# Side-chain variants of a nanobody against a YdhG-like domain

The target was a YdhG-like domain-containing protein from Actinomycetota.

Target sequence: MLDSPQAYLDAAPDAGRPWLEEFWAHVHDRCPGLELTMFRSTPMFKFADSYLKGYVMMTAAKAHFSVHAIDFDLVQQTREEIPGAFGGKGSVSVKYANEAAKPVLRAFVDEVLTRRGMI

Starting nanobody, numbered sequentially along the chain: QVQLVESGGGLVQPGGSLRLSCAASGFYFPLYTMNWVRQPPGKGLEWVSAISGSGRSTYYADSVEGRFTIIRDNDKKMVYLQMTSLKTEDTAVYYCARVLLQTKKTVGKNVDPEGQGTQVTVSS

In silico complex, binder last:
């Protein structure tokens, strides 16, 4: 059972672990007061006491990395900027080979944090 | 394999200075808040200081603020504790410890040493 961010990281696919490490470190660097806590067995950076008030979340699946937010217009714009990106209404997903996506995904994370007053 | 190796302790007189070092390996160093804790003779662990993964935020226990400085070098995977104006009360075994992504609210909590520590003795 994955009951902590450390357990999630330890259990992540080998290809996904560096992506989680880099993006978690990035969020923490930009917003040092923002806690990484478990939501339904997945680590999430919640901006308030409810995920409905905003969050950013990273997941590492077997074949792809995803960044999740409820800023749906920005999610869609970001997905359109990245060749080969996919995902749902609230996610931008990329295959692990797509290293070129990282700067665009970091900018997406920064904009989410800015819109929500976290930085 | 996670490894934290403390060094730089020794015997100093009150008012003296020492610099402790902690060498880290086996994990993604920038992700972790690095902490110093100490164990005075016959007492439990006491939190001393912490520094965020980026190095931009530092935290100190009231008893050491103004006298100790925590520094990290992410390229070398090193943490340092620069100690000045040392007092006999600072006598302890000093340990560094890593904790994932601590904030101001969580700093100093759930800090578990992983190395053997380094002895600091402040005595006339």
């Amino acid at each position: 059972m994955l009951d902590s961010p450390q357990a999630y990281l330890d259990a992540a696919p080998d290809a996904g672990r560096p992506w989680l490490e880099e993006f978690w470190a990035h969020v923490h660097d930009r917003c040092p007061g923002l806690e990484l806590t478990m939501f339904r067995s997945t680590p999430m950076f919640k901006f308030a006491d409810s995920y409905l008030k905003g969050y950013v979340m990273m997941t590492a699946a077997k074949a792809h990395f995803s960044v999740h937010a409820i800023d749906f217009d920005l999610v869609q714009q970001t997905r359109e900027e990245i060749p080969g990106a996919f995902g749902g209404k609230g996610s931008v997903s990329v295959k692990y080979a797509n290293e070129a996506a990282k700067p665009v995904l970091r900018a997406f994370v920064d904009e989410v944090l800015t819109r929500r007053g976290m930085i | 394999q996670v490894q934290l190796v403390e060094s730089g302790g020794g015997l100093v007189q009150p008012g003296g200075s020492l610099r402790l070092s902690c060498a880290a390996s086996g994990f993604y160093f920038p992700l972790y808040t690095m902490n110093w804790v100490r164990q005075p003779p016959g007492k439990g662990l006491e939190w001393v200081s912490a520094i965020s993964g980026s190095g931009r935020s530092t935290y100190y226990a009231d008893s050491v603020e103004g006298r100790f400085t925590i520094i990290r070098d992410n390229d070398k995977k090193m943490v340092y504790l620069q100690m000045t104006s040392l007092k006999t009360e600072d006598t302890a075994v000093y340990y560094c410890a890593r904790v994932l992504l601590q904030t101001k609210k969580t700093v100093g909590k759930n800090v578990d040493p992983e190395g053997q520590g380094t002895q600091v003795t402040v005595s006339s």

All structures and binding effects here are model predictions, and experiments might show otherwise.

## 1. T103H

With the T103H edit, the binder was predicted to bind the target far more loosely. In CDR3, the binder's T103 had rested against G33 and E35 of a target loop, whereas the histidine variant could not be placed reliably on the target. The ring was probably too bulky for a site so close to the loop backbone. The starting design remained the template, the best design so far and the basis for the next step.

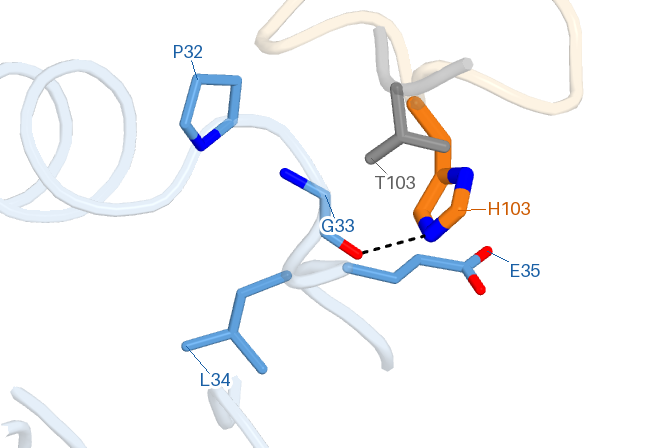
Binder edit T103H, with the old side chain in gray, the new one in orange and target residues P32, G33, L34 and E35 in blue. These views use one predicted model apiece and draw its polar contacts as dashes; the discussion ignores those that don't recur across predictions.

## 2. R56E

The R56E variant showed better predicted binding. In CDR2, R56 had formed a salt bridge with target D29 and a hydrogen bond to its backbone, while E56 made no lasting contact with the target. The contacts did not explain the gain, since an apparently favorable charge pair was lost. R56E was carried into the template.

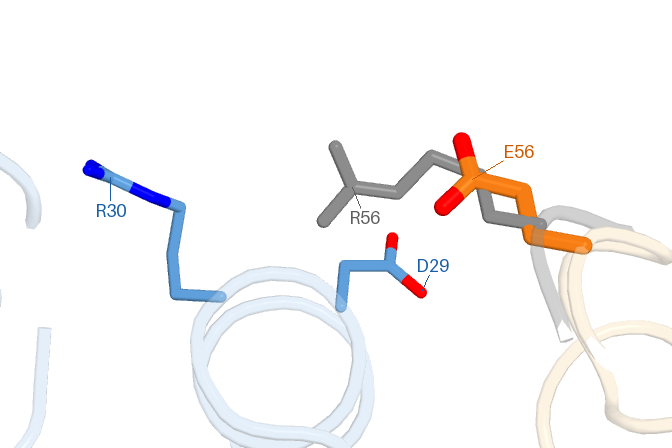
Binder edit R56E, with target D29 and R30.

## 3. Y28H

Y28H appeared to have little or no effect on modelled binding. At this CDR1 position, tyrosine and histidine both lay against E21 on a target helix. This suggested that either flat ring could supply the contact and that the tyrosine hydroxyl added little. The template kept Y28.

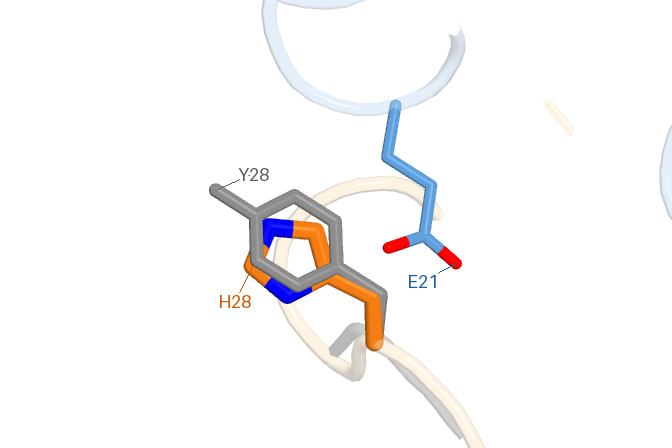
Binder edit Y28H, with target E21.

## 4. Q102F and V107A

Variant Q102F/V107A, assessed against the target, gave a large loss in predicted affinity. In the template's CDR3, Q102 had only grazed target H28, and V107 had made no consistent contact. No dependable binding mode emerged for the variant. Such sparse contacts did not account for the loss, and neither edit could be blamed alone. Both were dropped.

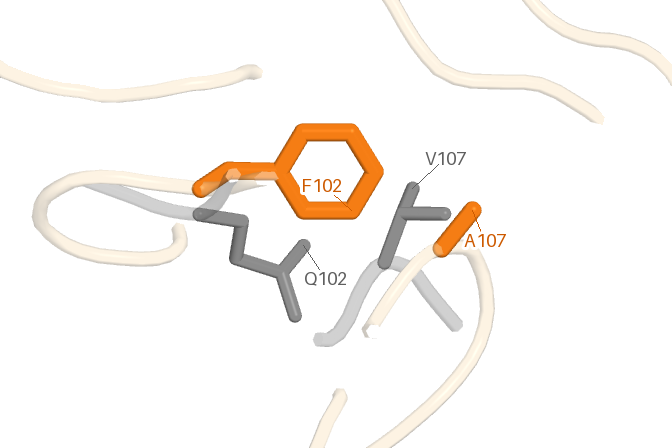
Binder edits Q102F and V107A, with no target residue near enough to be drawn.

## 5. L101S

When L101S was evaluated, the resulting binder was predicted to be far looser than the template. L101 in CDR3 had nestled among target W24 and H28, on a helix, and L36, on a strand. With serine, the binder's placement became uncertain. A small polar side chain presumably left this largely hydrophobic patch unfilled, and L101 was retained.

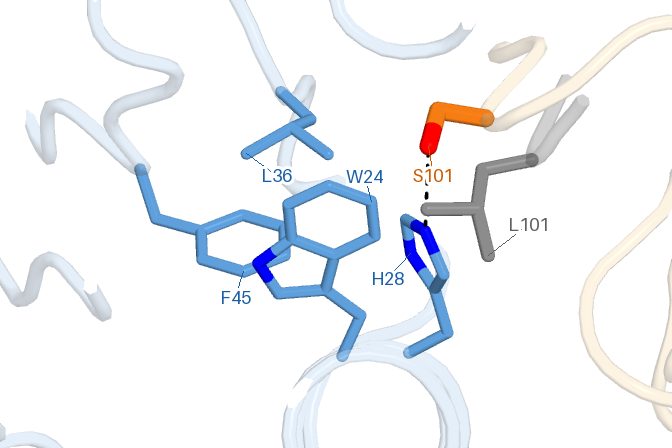
Binder edit L101S, with target W24, H28, L36 and F45.

## 6. L101F

Once L101F was introduced, the binder bound the target far more loosely in the model. Leucine's contacts with target W24, H28 and L36 gave way to a poorly defined complex. Hydrophobicity alone was evidently not enough, and the larger, rigid ring may not have fitted a space suited to a branched aliphatic chain. The template was unchanged.

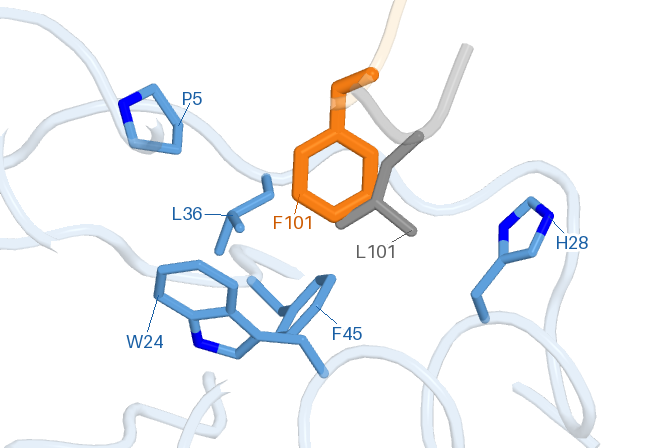
Binder edit L101F, with target P5, W24, H28, L36 and F45.

## 7. L101R

The L101R variant showed much poorer computed binding. No credible arrangement replaced the packing of leucine against target W24, H28 and L36, possibly because a long, charged side chain was costly to bury there. Together with serine and phenylalanine, arginine pointed to a site selective for both size and nonpolar character. Leucine stayed in the template.

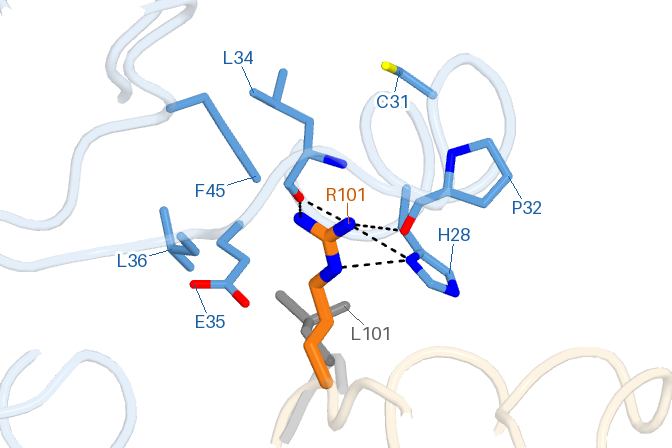
Binder edit L101R, with target residues including H28, E35, L36 and F45.

## 8. Y28A and L100I

Y28A and L100I together appeared to impair predicted binding severely. The binder's Y28 had leaned on target E21, and L100 in CDR3 had covered target P5, Q6 and W24. The variant had no well-defined position on the target. Removal of the ring, branching closer to the backbone at position 100, or both could have been responsible. Neither edit was kept.

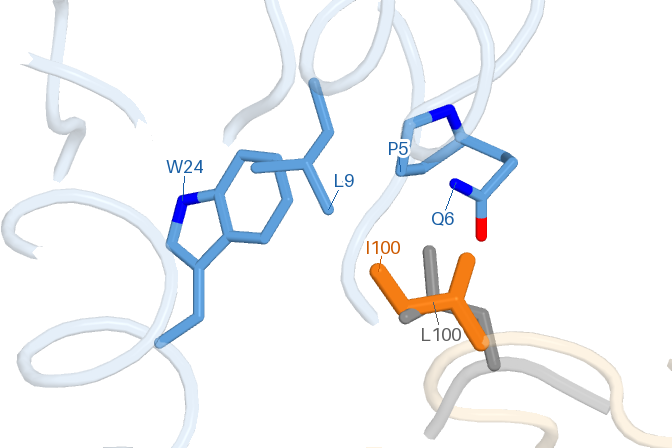
Binder edit L100I, with target P5, Q6, L9 and W24.

## 9. S54N

Variant S54N, modelled against the target, gave a gain in predicted affinity. S54 in CDR2 had hydrogen-bonded to target D29 in the starting design, but only brushed it in the template carrying R56E. N54 both formed a hydrogen bond with D29 and packed against it. The longer amide side chain probably reached this helix residue more easily than the serine hydroxyl did. S54N joined R56E in the template.

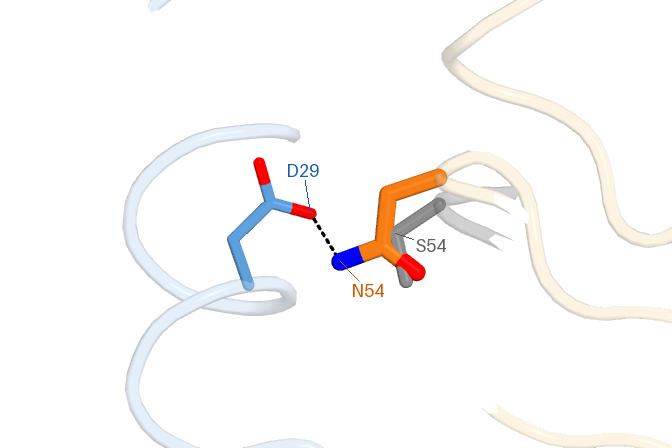
Binder edit S54N, with target D29.

## 10. T33A and K104P

Evaluated together, T33A and K104P yielded a binder predicted to be tighter than the template. Position 33 in CDR1 made no persistent target contact before or after the edit. K104 in CDR3 had made none either, while P104 lightly touched target P32 and G33.

So faint a contact did not readily explain the gain. Proline may have stiffened the binder loop next to T103, but its effect was not separated from that of T33A. Both edits were carried forward.

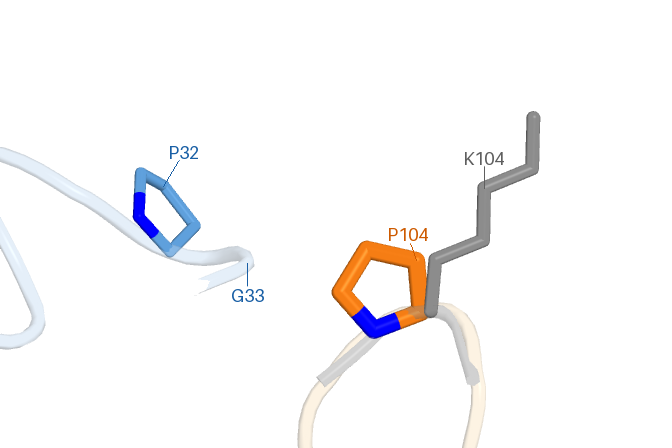
Binder edit K104P, with target P32 and G33.

## 11. Y28F and Y32F

With Y28F and Y32F in place, the binder was expected to bind the target more loosely. Each edit removed a hydroxyl from CDR1. F28 still lay against target E21, but F32 kept only a marginal contact with target Q6, where Y32 had provided both packing and a hydrogen bond. Loss of that bond was the likelier cause, although the edits were not tested singly. Both tyrosines were retained.

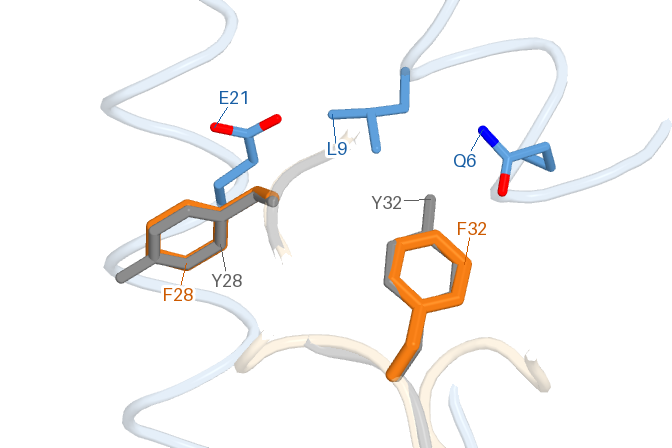
Binder edits Y32F and Y28F, with target Q6, L9 and E21.

## 12. Y28K

The Y28K variant showed far poorer predicted binding. K28 still contacted target E21, but the binder shifted and lost interactions elsewhere: the packing of L31 against target W24, the hydrogen bond from N54 to target D29, and the backbone hydrogen bond between Q102 and target H28. A positive charge beside a glutamate was thus no substitute for the ring, which may have helped set the binder's orientation. The edit was discarded.

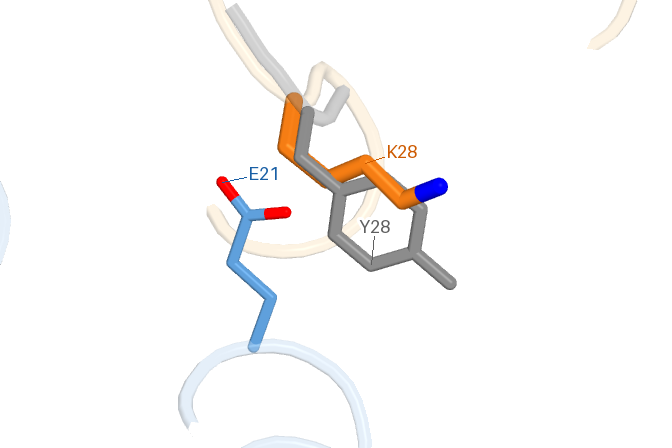
Binder edit Y28K, with target E21.

## 13. L31N

L31N appeared to weaken modelled binding to the target. L31 in CDR1 had spanned target E21, W24 and A25 along one face of a helix. N31 exchanged that packing for a hydrogen bond to the E21 backbone. The polar contact apparently did not repay the loss of nonpolar coverage, and the template kept L31.

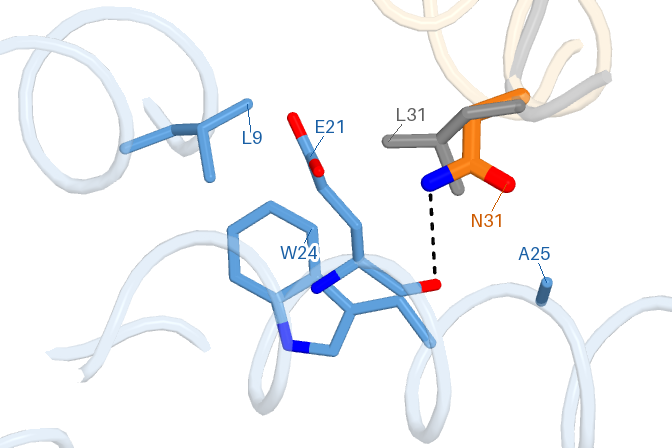
Binder edit L31N, with target L9, E21, W24 and A25.

## 14. Y28F and T103N

Variant Y28F/T103N, assessed against the target, gave a loss in computed affinity. F28 preserved the contact with target E21. N103 stayed against target E35 and added a hydrogen bond to it, but gave up threonine's contact with target G33. Elsewhere, the binder's P104 settled onto target P32, while Y32 lost its packing against target Q6.

The new contacts seemingly did not offset those lost. Because Y28F was also present in step 11, a cost from that edit could not be excluded. Neither edit was adopted.

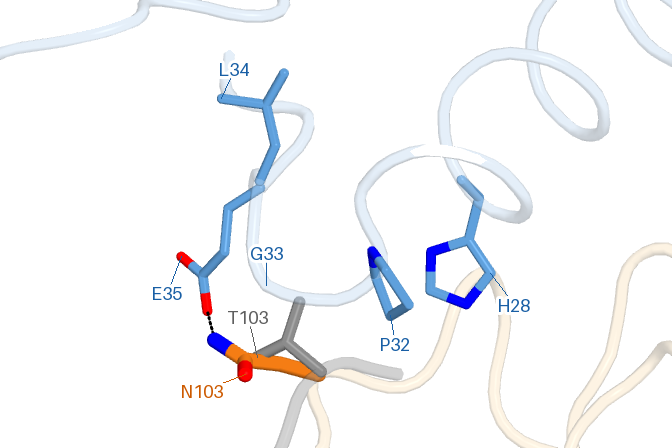
Binder edit T103N, with target H28, P32, G33, L34 and E35.

## 15. Y28P and L31F

When Y28P and L31F were evaluated, the resulting binder was predicted to be far looser than the template. Y28 had contacted target E21, and L31 target E21, W24 and A25, but the variant could not be positioned with any certainty. Proline may have distorted CDR1 as well as removing the aromatic ring, and phenylalanine may have crowded the target helix. Their effects could not be separated, and both were dropped.

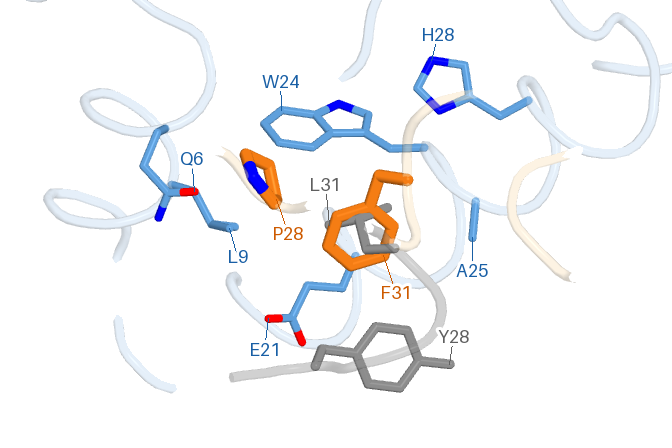
Binder edits L31F and Y28P, with target Q6, L9, E21, W24, A25 and H28.

## Final design and target preferences

The best design was the template from step 10, which carried T33A, S54N, R56E and K104P. It was predicted to bind far better than the starting nanobody, and its interface was modelled with confidence.

Final sequence: QVQLVESGGGLVQPGGSLRLSCAASGFYFPLYAMNWVRQPPGKGLEWVSAISGNGESTYYADSVEGRFTIIRDNDKKMVYLQMTSLKTEDTAVYYCARVLLQTPKTVGKNVDPEGQGTQVTVSS

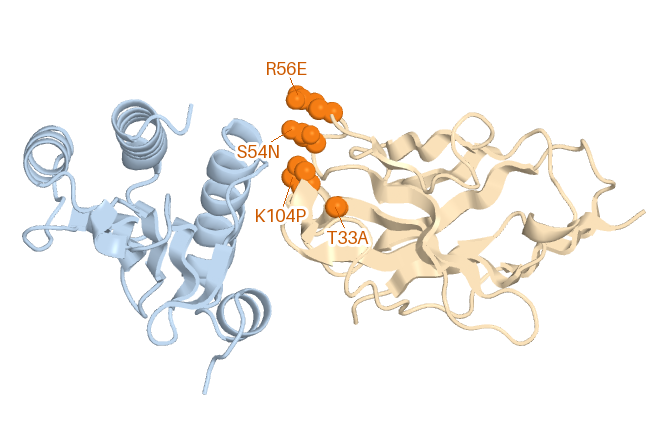
The whole final complex, with the target in pale blue, the binder in pale orange and the side chains that differ from the start as orange spheres.

The predictions favored a leucine-rich center, with the binder's L101 against target W24, H28 and L36, L31 against target E21, W24 and A25, and L100 against target P5 and Q6. The evidence was strongest at binder position 101, where small polar, aromatic and charged replacements all caused large predicted losses. Leucine also outperformed asparagine at position 31, whereas position 100 was changed only as part of a pair.

Around this center, the predictions favored a flat ring, tyrosine or histidine, at binder position 28 beside target E21, and the compact T103 against target G33 and E35. Hydrogen bonds linked Y32 to target Q6, N54 to target D29 and, through a backbone contact, Q102 to target H28. Glutamate was preferred to arginine at binder position 56, and A33 and P104 were favored as a pair, for reasons the contacts left unclear.

The predictions argued against changing the size or polarity of the central leucines, and against histidine at binder position 103 or lysine at position 28. They also gave little support to pursuing charge pairs or hydrogen bonds for their own sake: a new hydrogen bond accompanied a gain when it came with added packing, as at N54, and a loss when it replaced packing, as at N31.